A minibinder against an archaeal metal-binding protein

We start with an 86-residue minibinder that lays its strands across the strands of its target, a metal-binding protein from Archaea. None of these binders has been made or tested, so every structure and binding effect is a prediction.

Here is the target: MPKHFKRGVKREHHFLKGLEKPLEEIARIPGVKKVIPGRIYASDSRGFEIKVTRETQTGLKLVAKSDGSVQEVFLVVDKADRKGVWREIESLAEEWGK

And here is the starting design: QSPFVDYSGSIVGENVSINVALDKKDKTLYIFISINRELVETLNIKYTPESLDKELEKFLEFVKKQFGNEELEKRAEKFVEEVKSQ

Predicted complex (target, then binder):
């Protein structure tokens, strides 16, 4: 990454270590077609949390926190499954400790 | 098939963020566009070897319209070059 830009293209092919297993569970939800890593940045909170923050007809954006870091994660979902996927993610997140 | 992609990247401006991914297994280019941190557009673009260059050119034109910043456009061009080199 060029040193004088805070904006630009990154190759993001890894998930934060603490998120791998939770995201594998999310990936198994019927209707989830892809789980795509996004930016990683520092968090001002320490806990573990995954939450859906936004949607389009075929996409969901998650903010996933693990141990002082946040990762944006993008899901490709079928339009018909979108609401069910969202509800299942919320159910899993409650099990993981809110 | 596998829910994971072969390549991904983020192009981050002050108000617009574009997250892109390419999956060779299903021959699809995935684009997520956020404005002010809100996801507003999702594009799933299936390609062939013939059409991939055209789809990547459309992506570059979109980046040019959204940022208007020569250096961010060069970053998007670098991503496109990396995709094409595979």

At the centre, binder Tyr30 and Phe32 cover a hydrophobic patch formed by target Ile36, Phe74, Leu75 and Val76. Binder Pro3 makes a backbone hydrogen bond with target Val35. Around the patch, the target offers positive charges: its Lys34 pairs with binder Asp23 and Asp26, and its Arg54 with binder Glu38. Each round edits the binder, working from the best design so far.

Round 1. Val12 to Asp and Glu38 to Trp together seem to hurt predicted binding badly. Beforehand, the valine rests against target Arg39 and the glutamate forms a salt bridge with target Arg54. The variant cannot be placed reliably, so we have no new contacts to inspect. Losing the charge pair may matter, but either edit could be responsible.

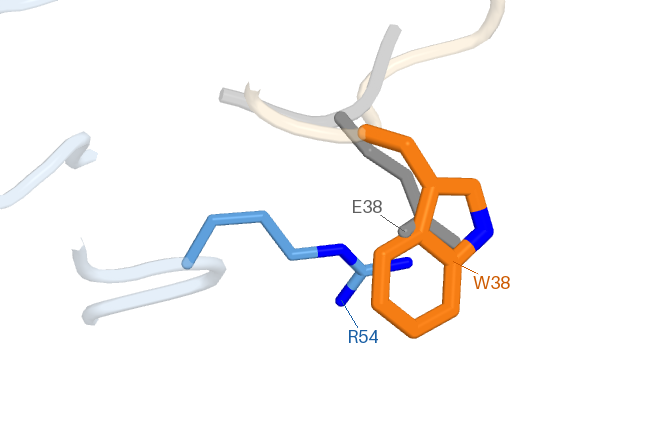
Glu38 to Trp near target Arg54, with the variant overlaid on the earlier pose, the old side chain gray, the new one orange and the target blue. Each close-up shows one of several predicted models, with close polar atoms joined by dashes; the description keeps to bonds found in a majority of the models.

Round 2. Against the target, the variant with Asn19 to Ile and Glu38 to Gly is predicted to perform worse than the best design so far. Position 19 trades target Phe74 for Gly38, and the new glycine cannot pair with target Arg54. The binder also moves, taking its Phe32 off target Leu75 and Val76. Both losses plausibly contribute.

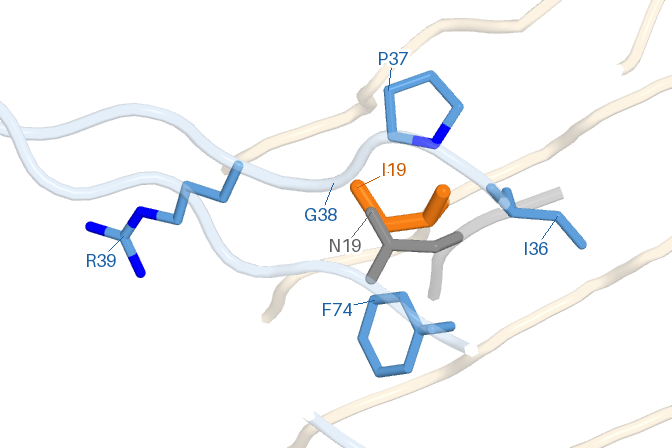
Asn19 to Ile, with target Ile36, Pro37, Gly38, Arg39 and Phe74.

Round 3. Asp23 to Met with Leu39 to Val is computed to be strongly affinity-reducing. The aspartate pairs with target Lys34, and the leucine lies against target Thr56, Leu60 and Lys61. No dependable arrangement emerges for the variant. We can only infer that uncharged methionine, shorter valine or both serve this surface poorly.

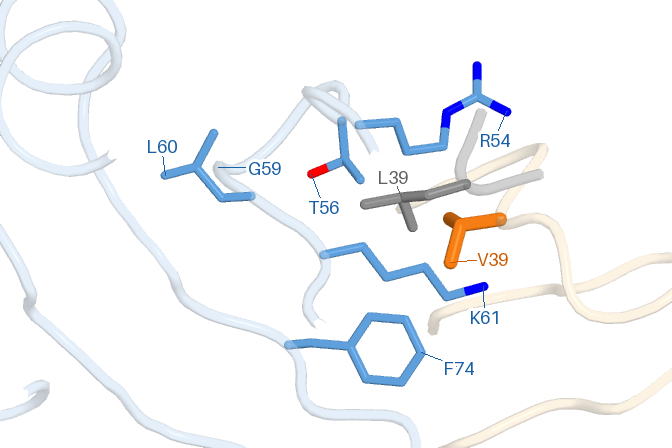
Leu39 to Val, among target residues including Arg54, Thr56, Leu60 and Lys61.

Round 4. Phe79 to Trp seems not to matter for predicted binding. This position is in the binder's second helix, and neither ring keeps a lasting contact with the target. That probably explains the indifference, although the binder settles differently. We stay with the starting design.

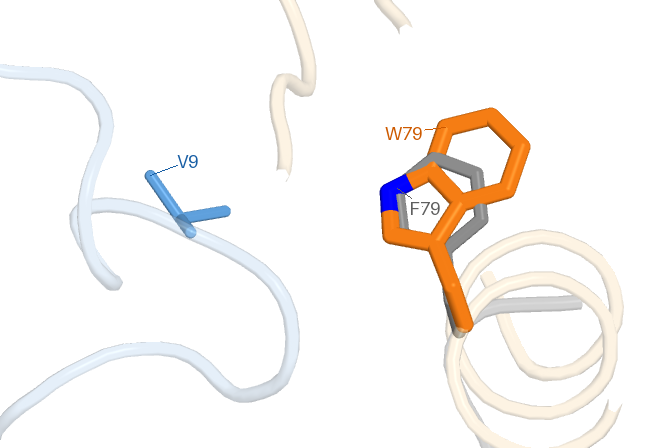
Phe79 to Trp, shown with target Val9.

Round 5. The variant with Arg37 to His and Leu39 to Lys is predicted to perform on par with the best design so far. Histidine keeps the backbone hydrogen bond to target Lys61 and removes a positive charge from beside target Arg39. Lysine gives up the leucine's contacts and only grazes target Arg54 as the binder repositions. A gain may be cancelling a loss, and neither edit is kept.

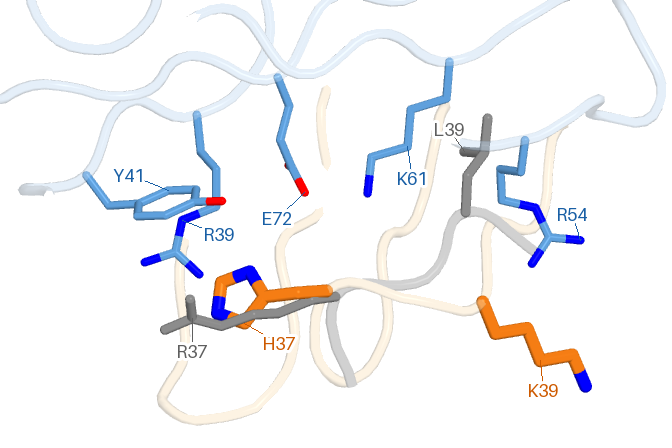
Leu39 to Lys and Arg37 to His near target Arg39, Arg54 and Lys61, with the old binder overlaid on the new pose.

Round 6. Arg37 to Gly and Arg75 to His seem to help predicted binding. In its loop, glycine preserves the backbone bond to target Lys61 while ending the encounter of like charges with target Arg39. In the second helix, arginine only brushes target Phe5, whereas histidine sits against target Gly8 and Val9. Less repulsion or added packing could explain the gain, and we carry both edits forward.

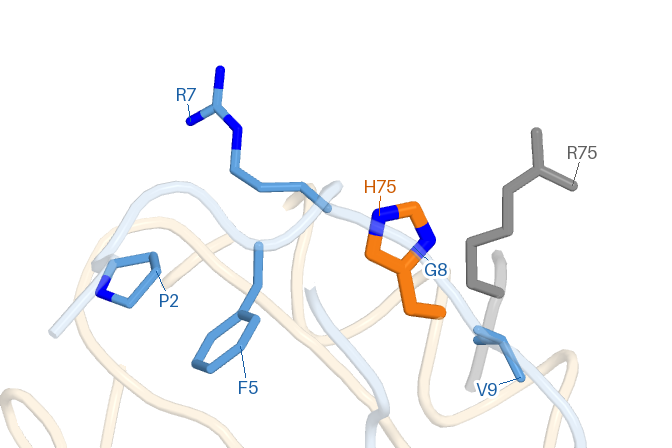
Arg75 to His, with target residues including Phe5, Gly8 and Val9.

Round 7. Ser8 to Glu with Thr42 to Ser is classed, by prediction, as strongly affinity-reducing. Position 8 switches its backbone partner from target Glu12 to Gly8, and position 42 moves its hydrogen bonding from target Thr56 to Gln57 and Thr58. Binder Phe32 loses target Leu75 and Val76. The new bonds apparently cannot make up for a displaced core.

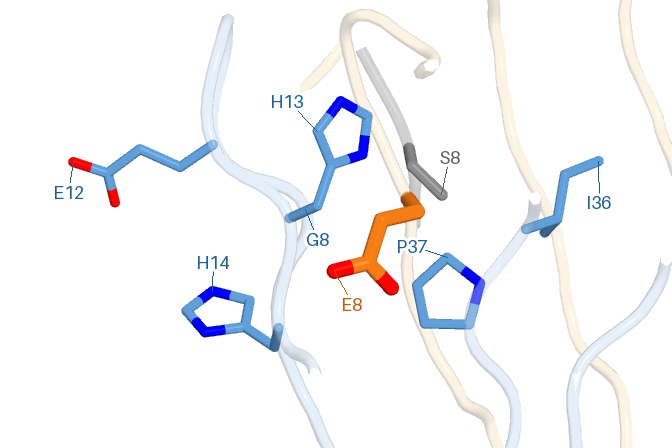
Ser8 to Glu, with target residues including Gly8, Glu12 and Pro37.

Round 8. The variant with Gly13 to Asp and Gly37 to Glu is expected to perform worse than the best design so far. The aspartate gains a salt bridge with target Arg7, which glycine hardly reaches. However, position 37 loses its backbone bond to target Lys61, and binder Ala21 and Phe32 surrender hydrophobic contacts. One added charge pair seems insufficient compensation.

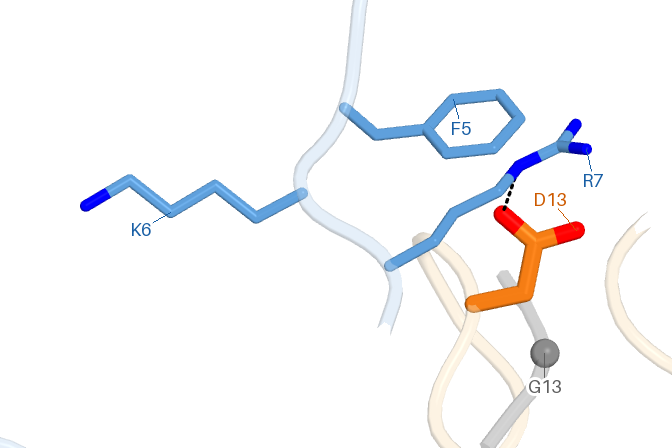
Gly13 to Asp, beside target Phe5, Lys6 and Arg7.

Round 9. Glu14 to His seems to hurt predicted binding. This loop glutamate only skims target Arg7, while histidine lies against it and forms a hydrogen bond, so the contacts do not explain the result. Perhaps a negative charge is useful near this basic surface even without close pairing.

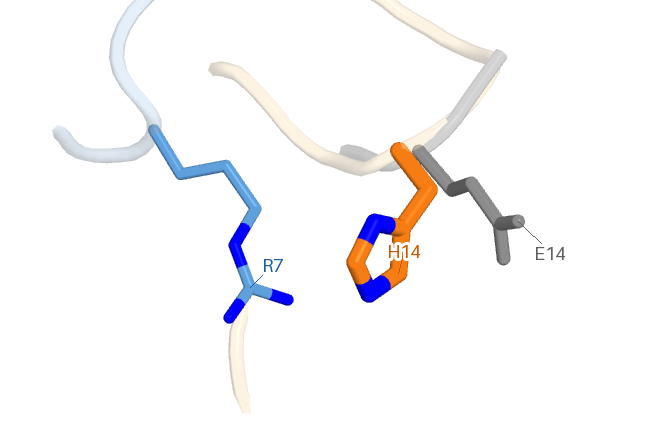
Glu14 to His, beside target Arg7.

Round 10. Asn44 to Glu is computed to be affinity-enhancing. On the fourth strand, asparagine makes only glancing contact with target Thr58 and Val76. Glutamate, one carbon longer and negatively charged, rests on that valine and forms a salt bridge with target Lys33, the likely source of the gain. Nearby, binder Gly37 transfers its backbone bond from target Lys61 to Arg54. This edit earns the credit alone, and we keep it.

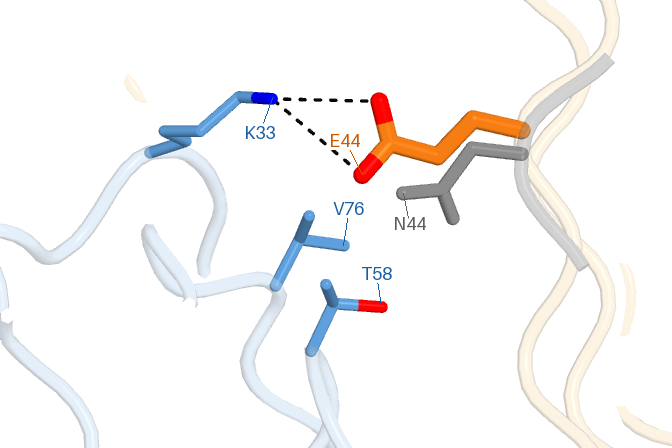
Asn44 to Glu, with target Lys33, Thr58 and Val76.

Round 11. Against the target, the Val16 to Lys variant is predicted to perform about as well as the best design so far. Neither side chain engages the target from this spot on the second strand. A few contacts elsewhere disappear at no evident cost, and the valine stays.

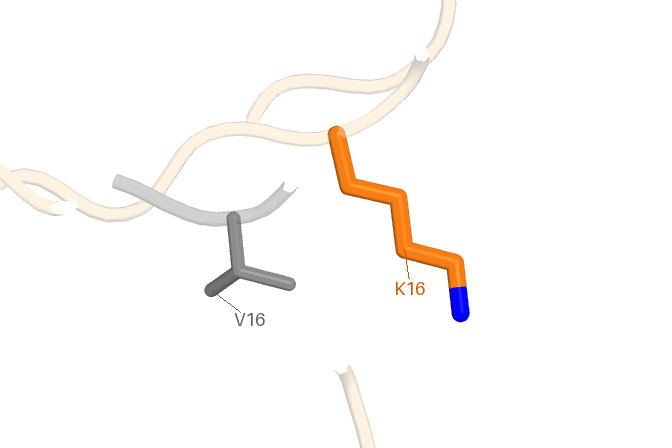
Val16 to Lys, with no target residue near enough to draw.

Round 12. Tyr7 to Ala and His75 to Arg seem to help predicted binding, and both are kept. Position 7 loses a faint contact with target Arg11, and position 75 lets go of target Gly8 and Val9. The benefit may be indirect, since binder Ser10 exchanges a bond with target Lys10 for one to the backbone of target Arg39. Restoring arginine also suggests, without proving it, that glycine mattered more in round 6.

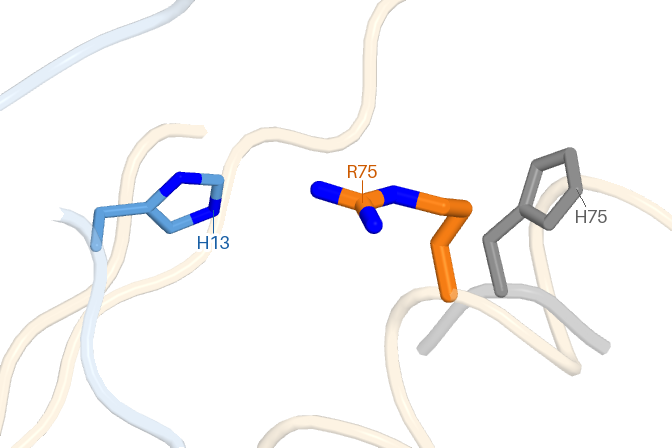
His75 to Arg and target His13, with the old binder overlaid on the new pose.

Round 13. Leu39 to Lys with Ser85 to Tyr is modelled as strongly affinity-reducing. Leucine now lies along target Arg54, Glu55 and Thr56, whereas lysine scarcely meets the arginine. Binder Phe32 again loses part of its patch, and position 85 stays clear of the target either way. Lysine is the likelier cause; in round 5, removing binder Arg37 may have masked its cost.

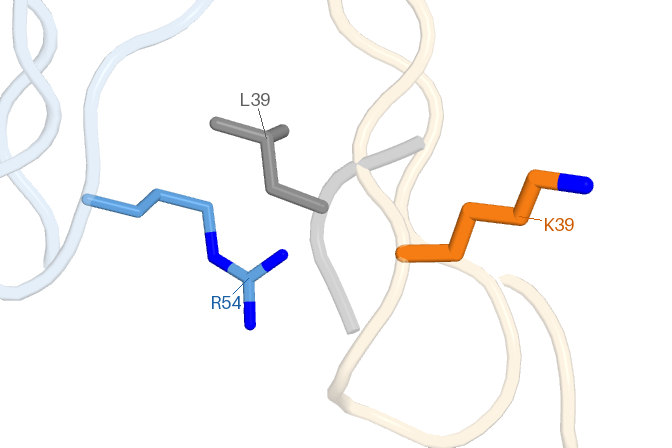
Leu39 to Lys and target Arg54, with the old binder overlaid on the new pose.

Round 14. The variant with Asp26 to Trp and Arg75 to Ser is predicted to perform far worse than the best design so far. Tryptophan still touches target Lys34 but cannot replace the aspartate's salt bridge, and binder Tyr30 and Phe32 lose contacts as the binder moves. Position 75 holds no contact before or after, so suspicion falls mainly on the lost charge pair.

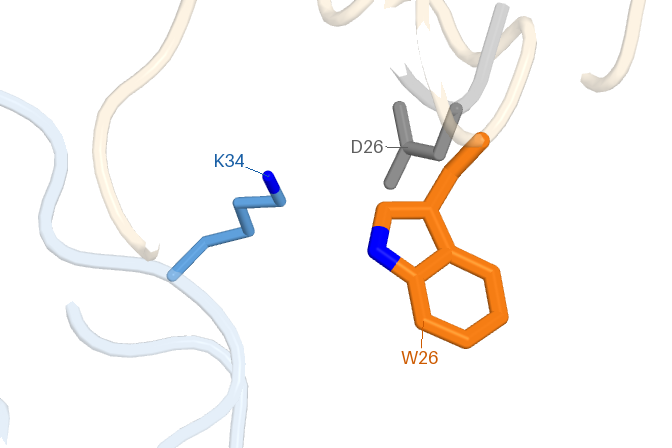
Asp26 to Trp, beside target Lys34.

Round 15. Ser2 to Trp and Ser10 to Asp seem to hurt predicted binding severely. Position 2 goes from brushing target Lys34 to leaning on target Glu24. The aspartate lies against target Gly38 and Arg39, but loses serine's hydrogen bond to that arginine's backbone and gains no salt bridge. That could be the cost, though we cannot exclude the bulky tryptophan.

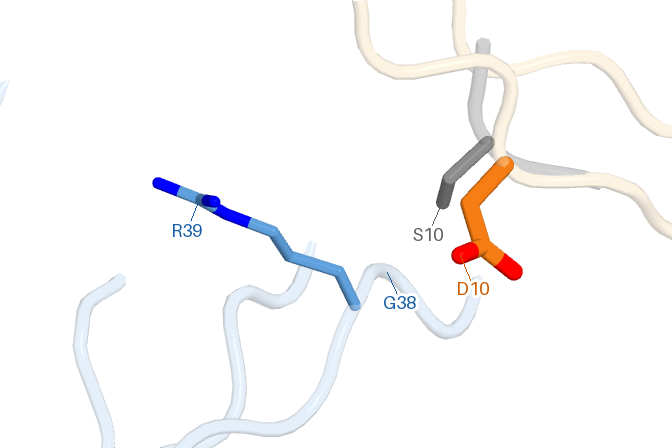
Ser10 to Asp, beside target Gly38 and Arg39.

Round 16. Asn19 to Glu with Ser85 to His is computed to be strongly affinity-reducing. Position 19 keeps its contact with target Phe74 but now puts a negative charge near target Glu72, and binder Ser10 loses hold of target Arg39. With position 85 still out of contact, repulsion is the natural reading.

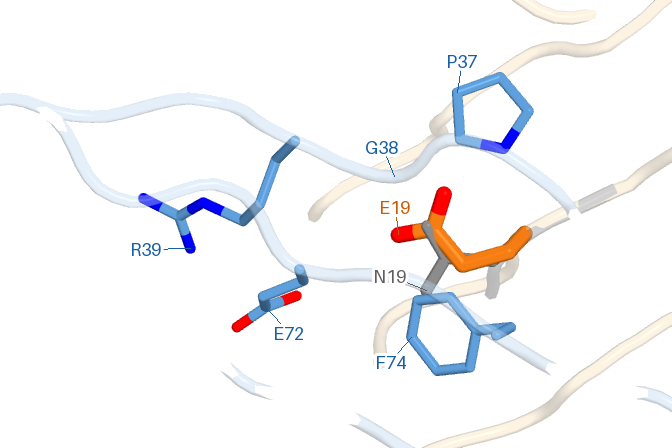
Asn19 to Glu, with target residues including Arg39, Glu72 and Phe74.

Round 17. The variant with Val5 to Arg and Asn19 to Asp is expected to perform far worse than the best design so far. Aspartate likewise stays on target Phe74, close to the like charge of target Glu72. Arginine abandons valine's contact with target Ile36, and binder Pro3 loses its backbone bond to target Val35. Repulsion and a loosened N-terminal loop may both contribute.

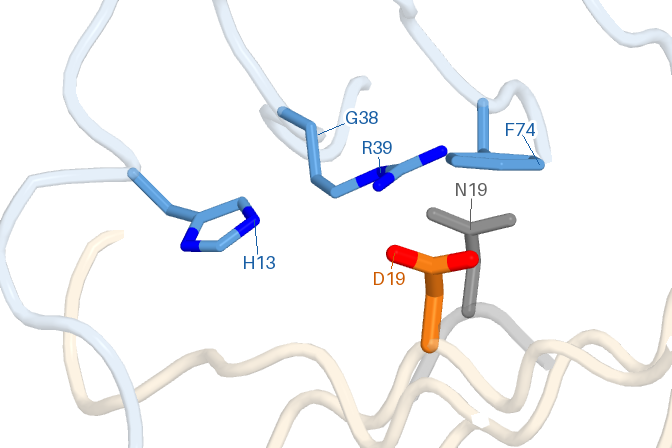
Asn19 to Asp, with target His13, Gly38, Arg39 and Phe74.

The best design overall comes from round 12: QSPFVDASGSIVGENVSINVALDKKDKTLYIFISINGELVETLEIKYTPESLDKELEKFLEFVKKQFGNEELEKRAEKFVEEVKSQ

It differs from the start by Tyr7 to Ala, Arg37 to Gly and Asn44 to Glu. Its predicted binding ranks far above the start's, and its interface is modelled with confidence.

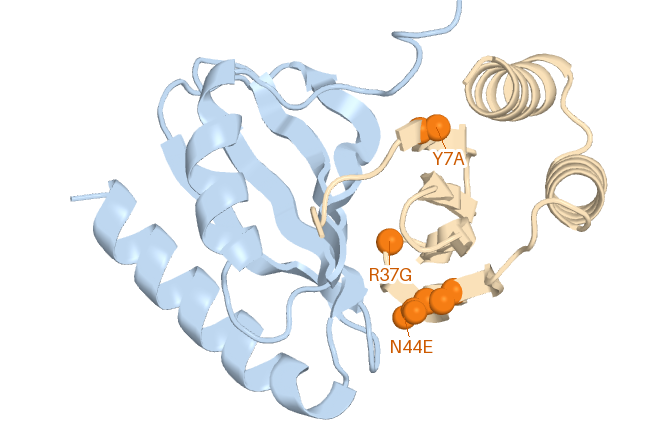
The whole final complex, with the target pale blue, the binder pale orange and the side chains that differ from the start as orange spheres.

So what does this target want? The predictions favor a covered hydrophobic centre, with binder Val5 and Ala21 on target Ile36 and the rings of binder Tyr30 and Phe32 across the patch. Those rings are never edited here, but many poorer variants loosen their contacts. Around the centre, the predictions favor acids facing the target's basic residues: binder Asp23 and Asp26 for target Lys34, binder Glu38 for target Arg54, and binder Glu44 for target Lys33, the only one of these tested alone.

Elsewhere on the binder, they favor leucine at 39, a hydrogen-bonding serine at 10, neutral asparagine at 19, glutamate over histidine at 14, and small residues at 7 and 37, though most of this evidence comes from paired edits. They argue against a positive charge at binder position 37 beside target Arg39, an acid at binder position 19 beside target Glu72, and new contacts at the edge that come at the expense of the centre.